Engineer: A lone tryptophan sits on a strand in the binding site of our target, the toxin component of a toxin-antitoxin system from Actinomycetes.

The target sequence is: MQIYVLPRVHERHPDLSDEDVLTAFASVMTDARRDNDTWICIGLDGRGRNVEMVYRQLGDRVLIYHAMTPPTKKIKHEIERIRRNA

The starting minibinder is: ESKSTRRFKKKLRELKRQFKNGEITFEEFMQKLREALQKYLKEHKGKLSMGVRVFLVTVRFQVRKIAEANQ

Analyst: All structures and outcomes here are computed, not measured, so real binding may differ. Each design adds a mutation to the template, meaning the best binder so far.

Engineer: Is R64->Y, in the binder's third helix, favourable or unfavourable for binding?

Analyst: Unfavourable, by prediction. The arginine lies against that tryptophan, target W39, and hydrogen bonds to target Y55 and Q57. Tyrosine keeps the tryptophan contact but bonds to target D31 instead, apparently a poor exchange.

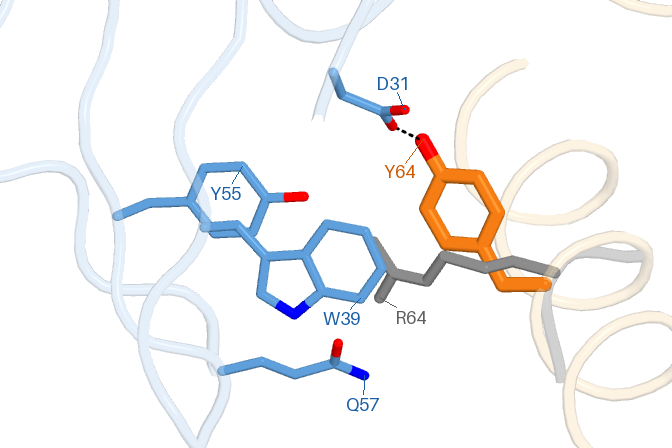
R64->Y, with the old side chain in gray, the new one in orange, and target D31, W39, Y55 and Q57 in blue. Dashes in these pictures mark polar contacts in a single prediction; the discussion ignores those that don't recur across predictions.

Engineer: Does R64->I raise, lower or preserve binding?

Analyst: It lowers predicted binding sharply. Isoleucine has no reliable placement, so its contacts can't be read. A short, nonpolar side chain presumably cannot replace arginine's reach toward target W39, Y55 and Q57.

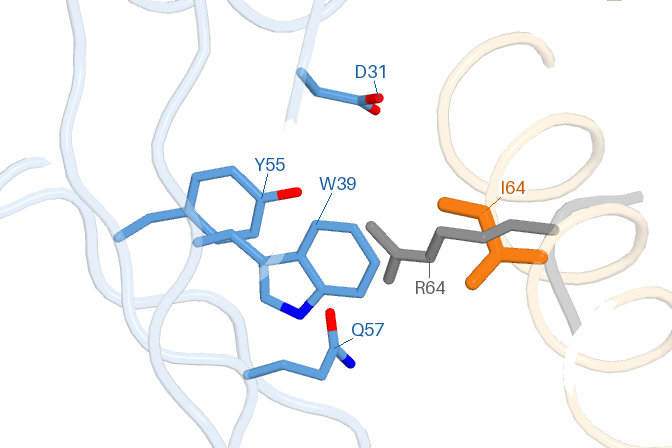
R64->I, shown with target D31, W39, Y55 and Q57.

Engineer: Does L56->I, in the same helix, bind better or worse than the template?

Analyst: Far better in the model, and this design becomes the template. Either side chain rests on target A26, but binder R60 now gains a hydrogen bond to that alanine's backbone. Isoleucine branches closer to the main chain, which may let the helix seat more snugly.

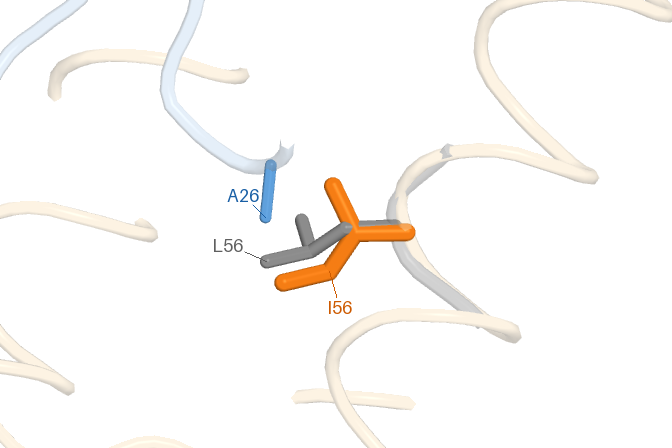
L56->I, shown with target A26.

Engineer: What does F61->I do to affinity?

Analyst: Predicted affinity falls steeply. From the third helix, the phenylalanine ring spans target M1, F25, Y55, Q57 and V62. Of those, isoleucine reaches only M1 and Q57, probably underfilling a largely hydrophobic patch. Binder V57 also loses target M1, and binder R64 loses its bonds to target Y55 and Q57.

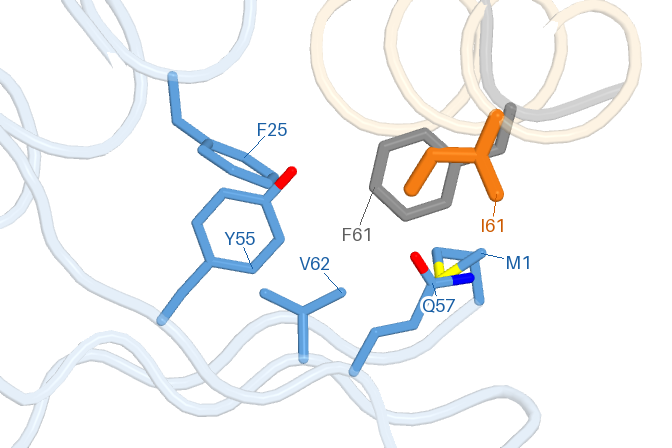
F61->I, shown with target M1, F25, Y55, Q57 and V62.

Engineer: Would R64->K help or hurt the interaction?

Analyst: It is expected to hurt badly. Lysine keeps target W39 and the bond to Y55, and forms a salt bridge with target D31, but drops the bond to target Q57. Positive charge alone seems insufficient. Arginine's flat, charged tip can both lie against a ring and donate hydrogen bonds in several directions, a combination that tyrosine, isoleucine and lysine all lack.

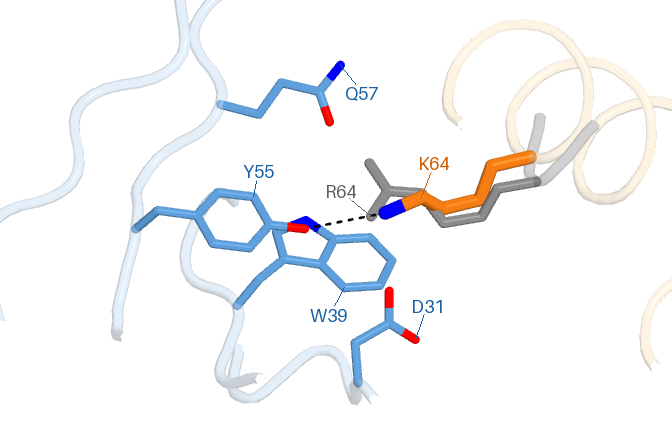
R64->K, shown with target D31, W39, Y55 and Q57.

Engineer: Is V54->W, early in the third helix, favourable?

Analyst: It is predicted to be strongly unfavourable. Valine only grazes target M1, while tryptophan lies against target M1 and Q2. However, binder V57 loses its own contact with that methionine, so the bulky ring may disturb the neighbouring fit.

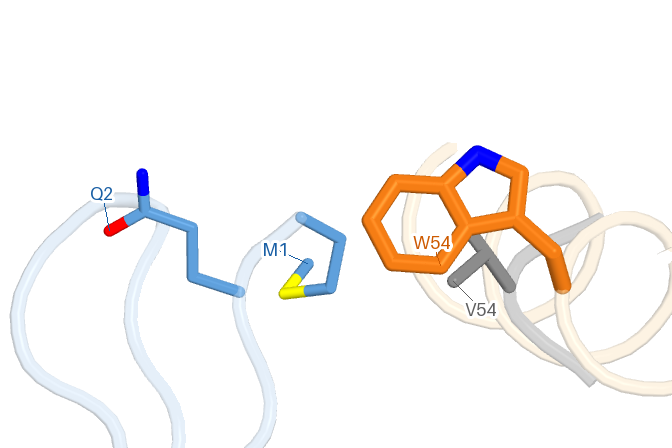
V54->W, shown with target M1 and Q2.

Engineer: Does E43->K, in the second helix, raise binding, lower it or preserve it?

Analyst: It preserves modelled binding, and the template stays. Neither side chain makes lasting contact with the target, which probably explains why reversing the charge matters so little.

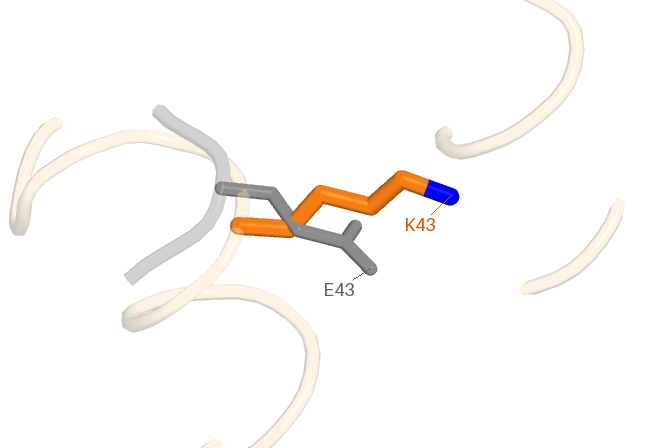
E43->K, with no target residue near enough to be drawn.

Engineer: Is E27->W better or worse than the template?

Analyst: Worse, in the prediction. This second-helix glutamate forms a salt bridge with target R83, which tryptophan merely brushes. Binder R34 also loses a hydrogen bond to the backbone of target M29. Either loss could contribute, as could the ring's bulk.

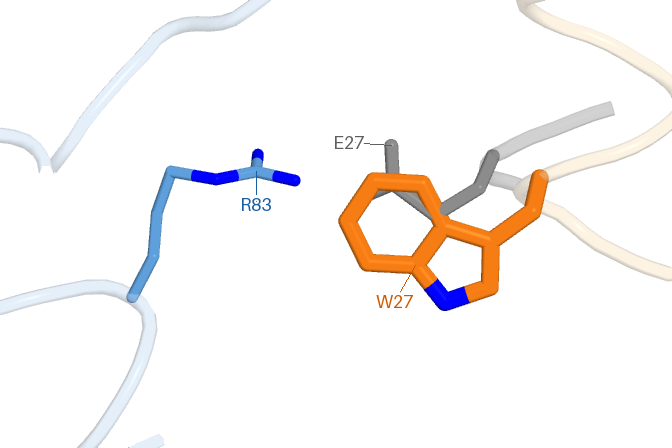
E27->W, shown with target R83.

Engineer: How does F61->R affect affinity?

Analyst: Computed affinity decreases greatly. Arginine keeps target M1 and Q57, adding a hydrogen bond to the backbone of target G59 and a salt bridge with target D60. But it abandons target F25, Y55 and V62, and binder R64 loses its bonds to target Y55 and Q57. The new polar contacts apparently cannot repay the lost ring packing.

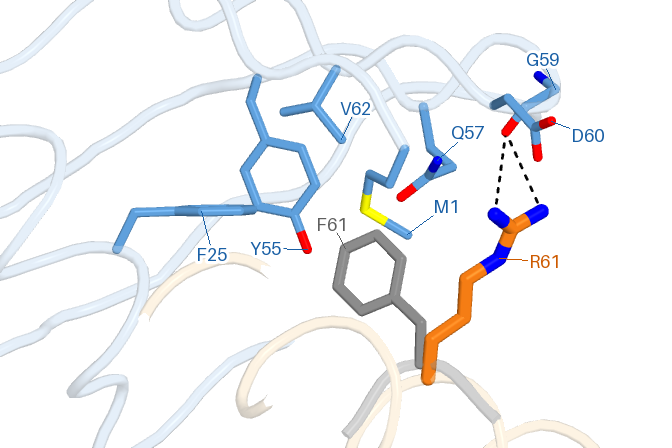
F61->R, shown with target M1, F25, Y55, Q57, G59, D60 and V62.

Engineer: Would F61->T help or hurt?

Analyst: Hurt, according to the model, though less than isoleucine or arginine there. Threonine retains only target M1, and binder R64 again loses its bonds to target Y55 and Q57. Every replacement suggests the patch prefers the aromatic ring, but the contacts don't explain why the smallest costs least.

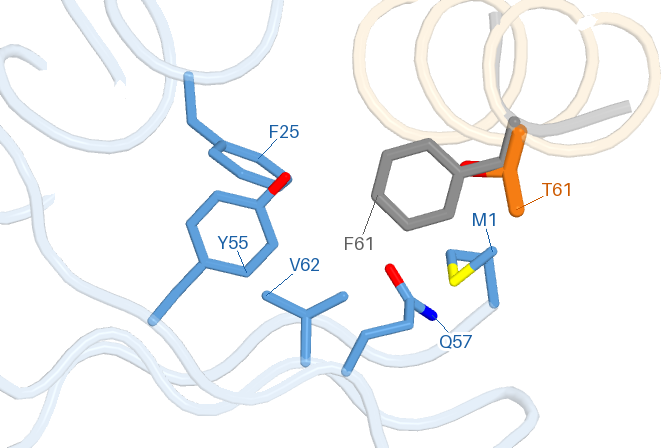
F61->T, shown with target M1, F25, Y55, Q57 and V62.

Engineer: Is V54->I favourable or unfavourable?

Analyst: Neither; the prediction looks neutral, so valine stays. Isoleucine skims target M1 just as valine does. This position seems to tolerate a little extra size, though not as much as tryptophan brings.

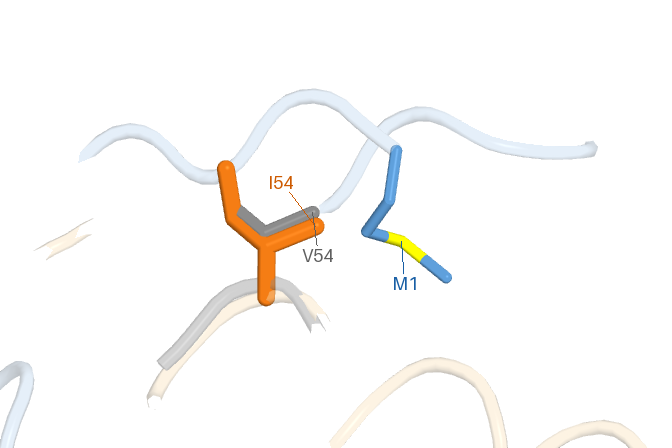
V54->I, shown with target M1.

Engineer: Does G46->Q, in the binder's loop between the second and third helices, raise or lower binding?

Analyst: It lowers expected binding a great deal. The glycine lightly touches target T23 and the target's own G46. Glutamine settles against the latter, while binder V57 loses target M1. Glycine allows backbone shapes that other residues resist, so replacing it may alter the loop and shift the following helix.

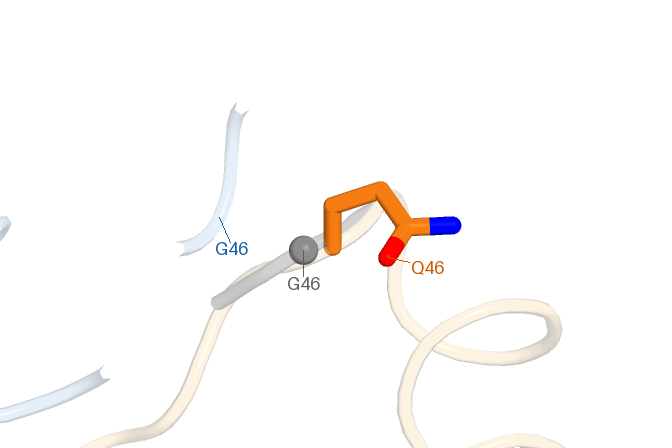
Binder G46->Q, shown with the target's G46.

Engineer: Does R34->M, in the second helix, leave binding better or worse?

Analyst: Neither; predicted binding is about equal, and the template is unchanged. Arginine lies against target M29 and bonds to its backbone. Methionine gives up that bond but contacts target S27 as well as M29. Meanwhile binder R64 loses its bonds to target Y55 and Q57 and sits near the like charge of target R83. Gains and losses may cancel.

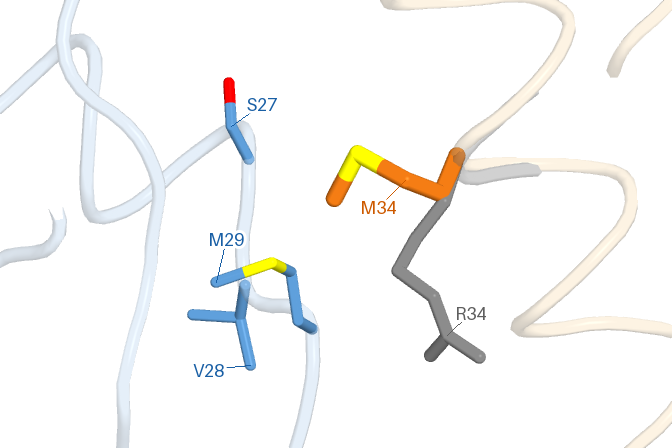
R34->M, shown with target S27, V28 and M29.

Engineer: What is the effect of R34->F on affinity?

Analyst: Predicted affinity increases, and this design becomes the template. Phenylalanine also forfeits the backbone bond, but covers target S27 and M29 and extends to target L44, which neither arginine nor methionine reaches. Binder Q38 gains a hydrogen bond to target S27. These gains plausibly outweigh binder R64 losing its bonds to target Y55 and Q57.

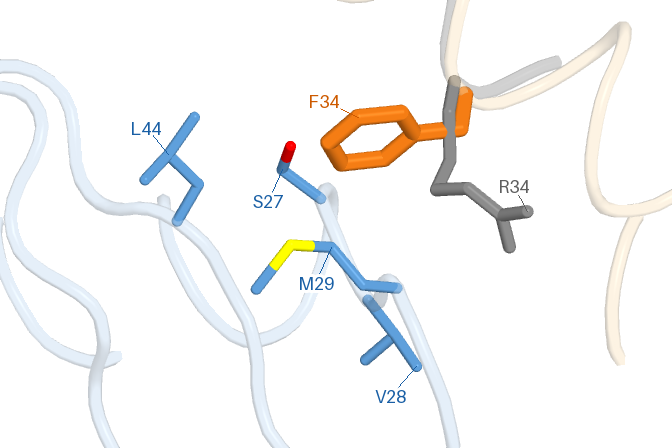
R34->F, shown with target S27, V28, M29 and L44.

Engineer: Would V57->I, in the middle of the third helix, help or hurt?

Analyst: It hurts the modelled interaction. Valine fits against target M1, I3 and F25. Isoleucine trades target M1 for A26, and binder R53 loses its contact with that alanine. The space may be too tight for an extra carbon.

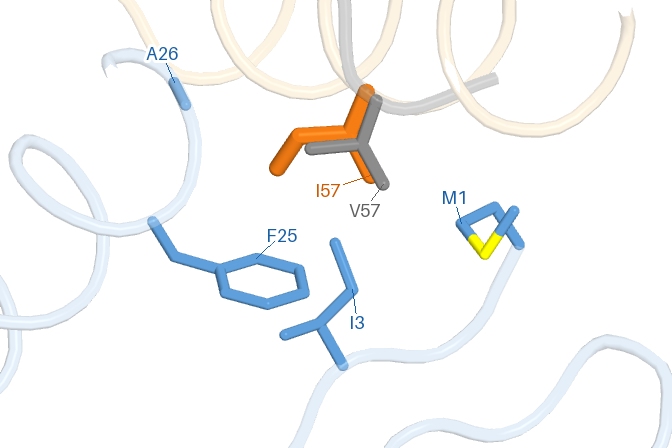
V57->I, shown with target M1, I3, F25 and A26.

Engineer: Is I56->Y favourable for binding?

Analyst: Very unfavourable, the prediction says. Isoleucine sits on target A26, whereas tyrosine cannot be placed with confidence. With leucine also well behind isoleucine, I infer a close fit that is sensitive to shape and has little room for a ring.

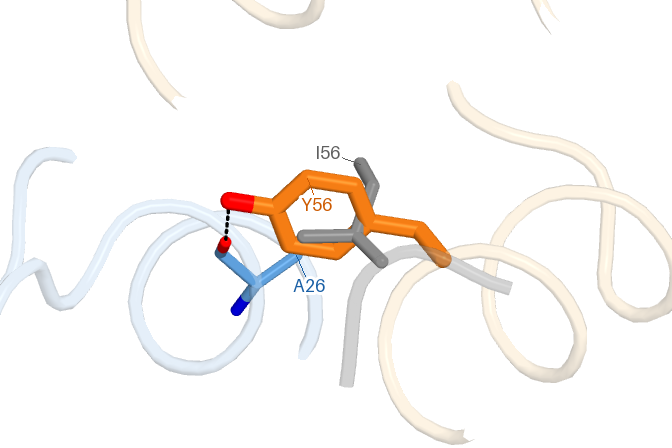
I56->Y, shown with target A26.

Engineer: Does R53->I, near the start of the third helix, raise, lower or preserve binding?

Analyst: It raises predicted binding and gives us a new template. Isoleucine sacrifices a salt bridge with target E19 but keeps the contacts with target L22 and A26, a nonpolar surface that probably suits it better. Binder R64 regains its bonds to target Y55 and Q57, although binder Q38 loses its bond to target S27.

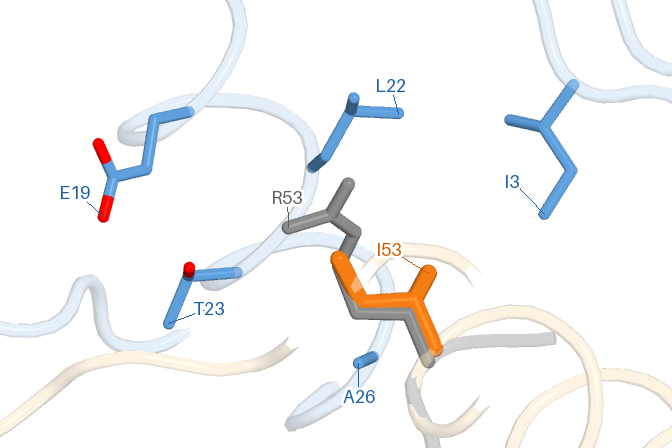
R53->I, shown with target I3, E19, L22, T23 and A26.

Engineer: Does E27->L bind better or worse than this template?

Analyst: About equally in the model, so glutamate stays. In this template it only just reaches target R83, and leucine makes no persistent contact. There seems little to lose, and tryptophan's earlier penalty may reflect its bulk or the salt bridge present in that template.

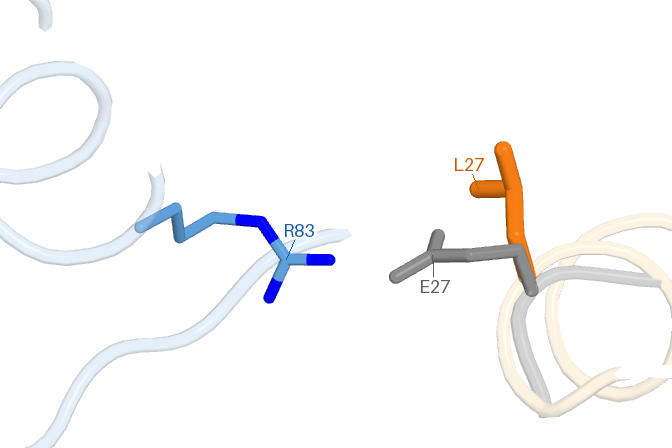
E27->L, shown with target R83.

Engineer: How does E68->D, late in the third helix, affect affinity?

Analyst: It has no discernible effect on computed affinity and is not carried forward. The shorter aspartate loses the salt bridge with target R33. Binder F61 also loses target Y55, and binder R64 its bonds to target Y55 and Q57. The contacts don't explain why this costs so little.

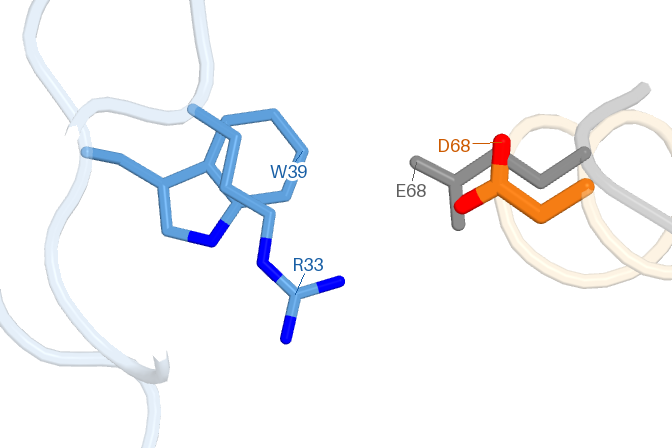
E68->D, shown with target R33 and W39.

Engineer: Which design ranks best overall?

Analyst: The one combining L56->I, R34->F and R53->I. It is predicted to bind far better than the start, with a confidently modelled interface.

Its sequence is: ESKSTRRFKKKLRELKRQFKNGEITFEEFMQKLFEALQKYLKEHKGKLSMGVIVFIVTVRFQVRKIAEANQ

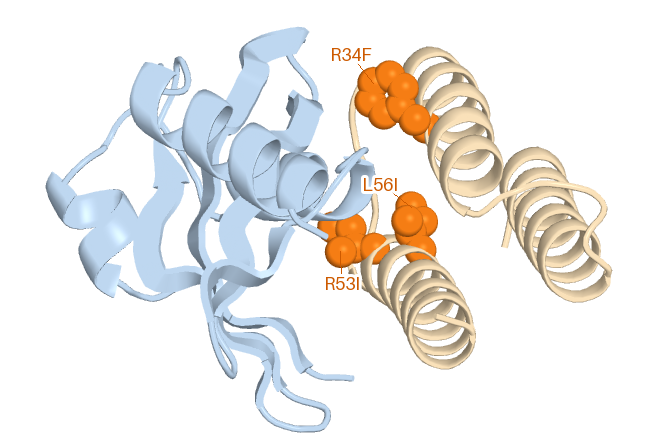
The whole final complex, with the target in pale blue, the binder in pale orange, and side chains that differ from the start as orange spheres.

Engineer: So what does this target want from a binder?

Analyst: The predictions favour a closely fitted hydrophobic face on the binder's third helix. That means isoleucine at 53 over target L22 and A26, isoleucine at 56 on target A26, valine at 57 against target M1, I3 and F25, and phenylalanine at 61 across the patch around target F25, Y55 and V62. From the second helix, they favour phenylalanine at 34, reaching target M29 and L44.

Among polar residues, they favour arginine at binder position 64 beside target W39, although its hydrogen bonds come and go without always changing the outcome. Binder R60 bonds to the backbone of target F25 and A26, but no mutation tests it. Binder positions 43 and 68 tolerate the changes tried, and 27 accepts leucine.

They disfavour replacing binder F61, R64 or the loop's G46, enlarging binder V57, and putting large rings at binder positions 27, 54 or 56. On this target, a well-fitting nonpolar side chain appears to be worth more than an added salt bridge.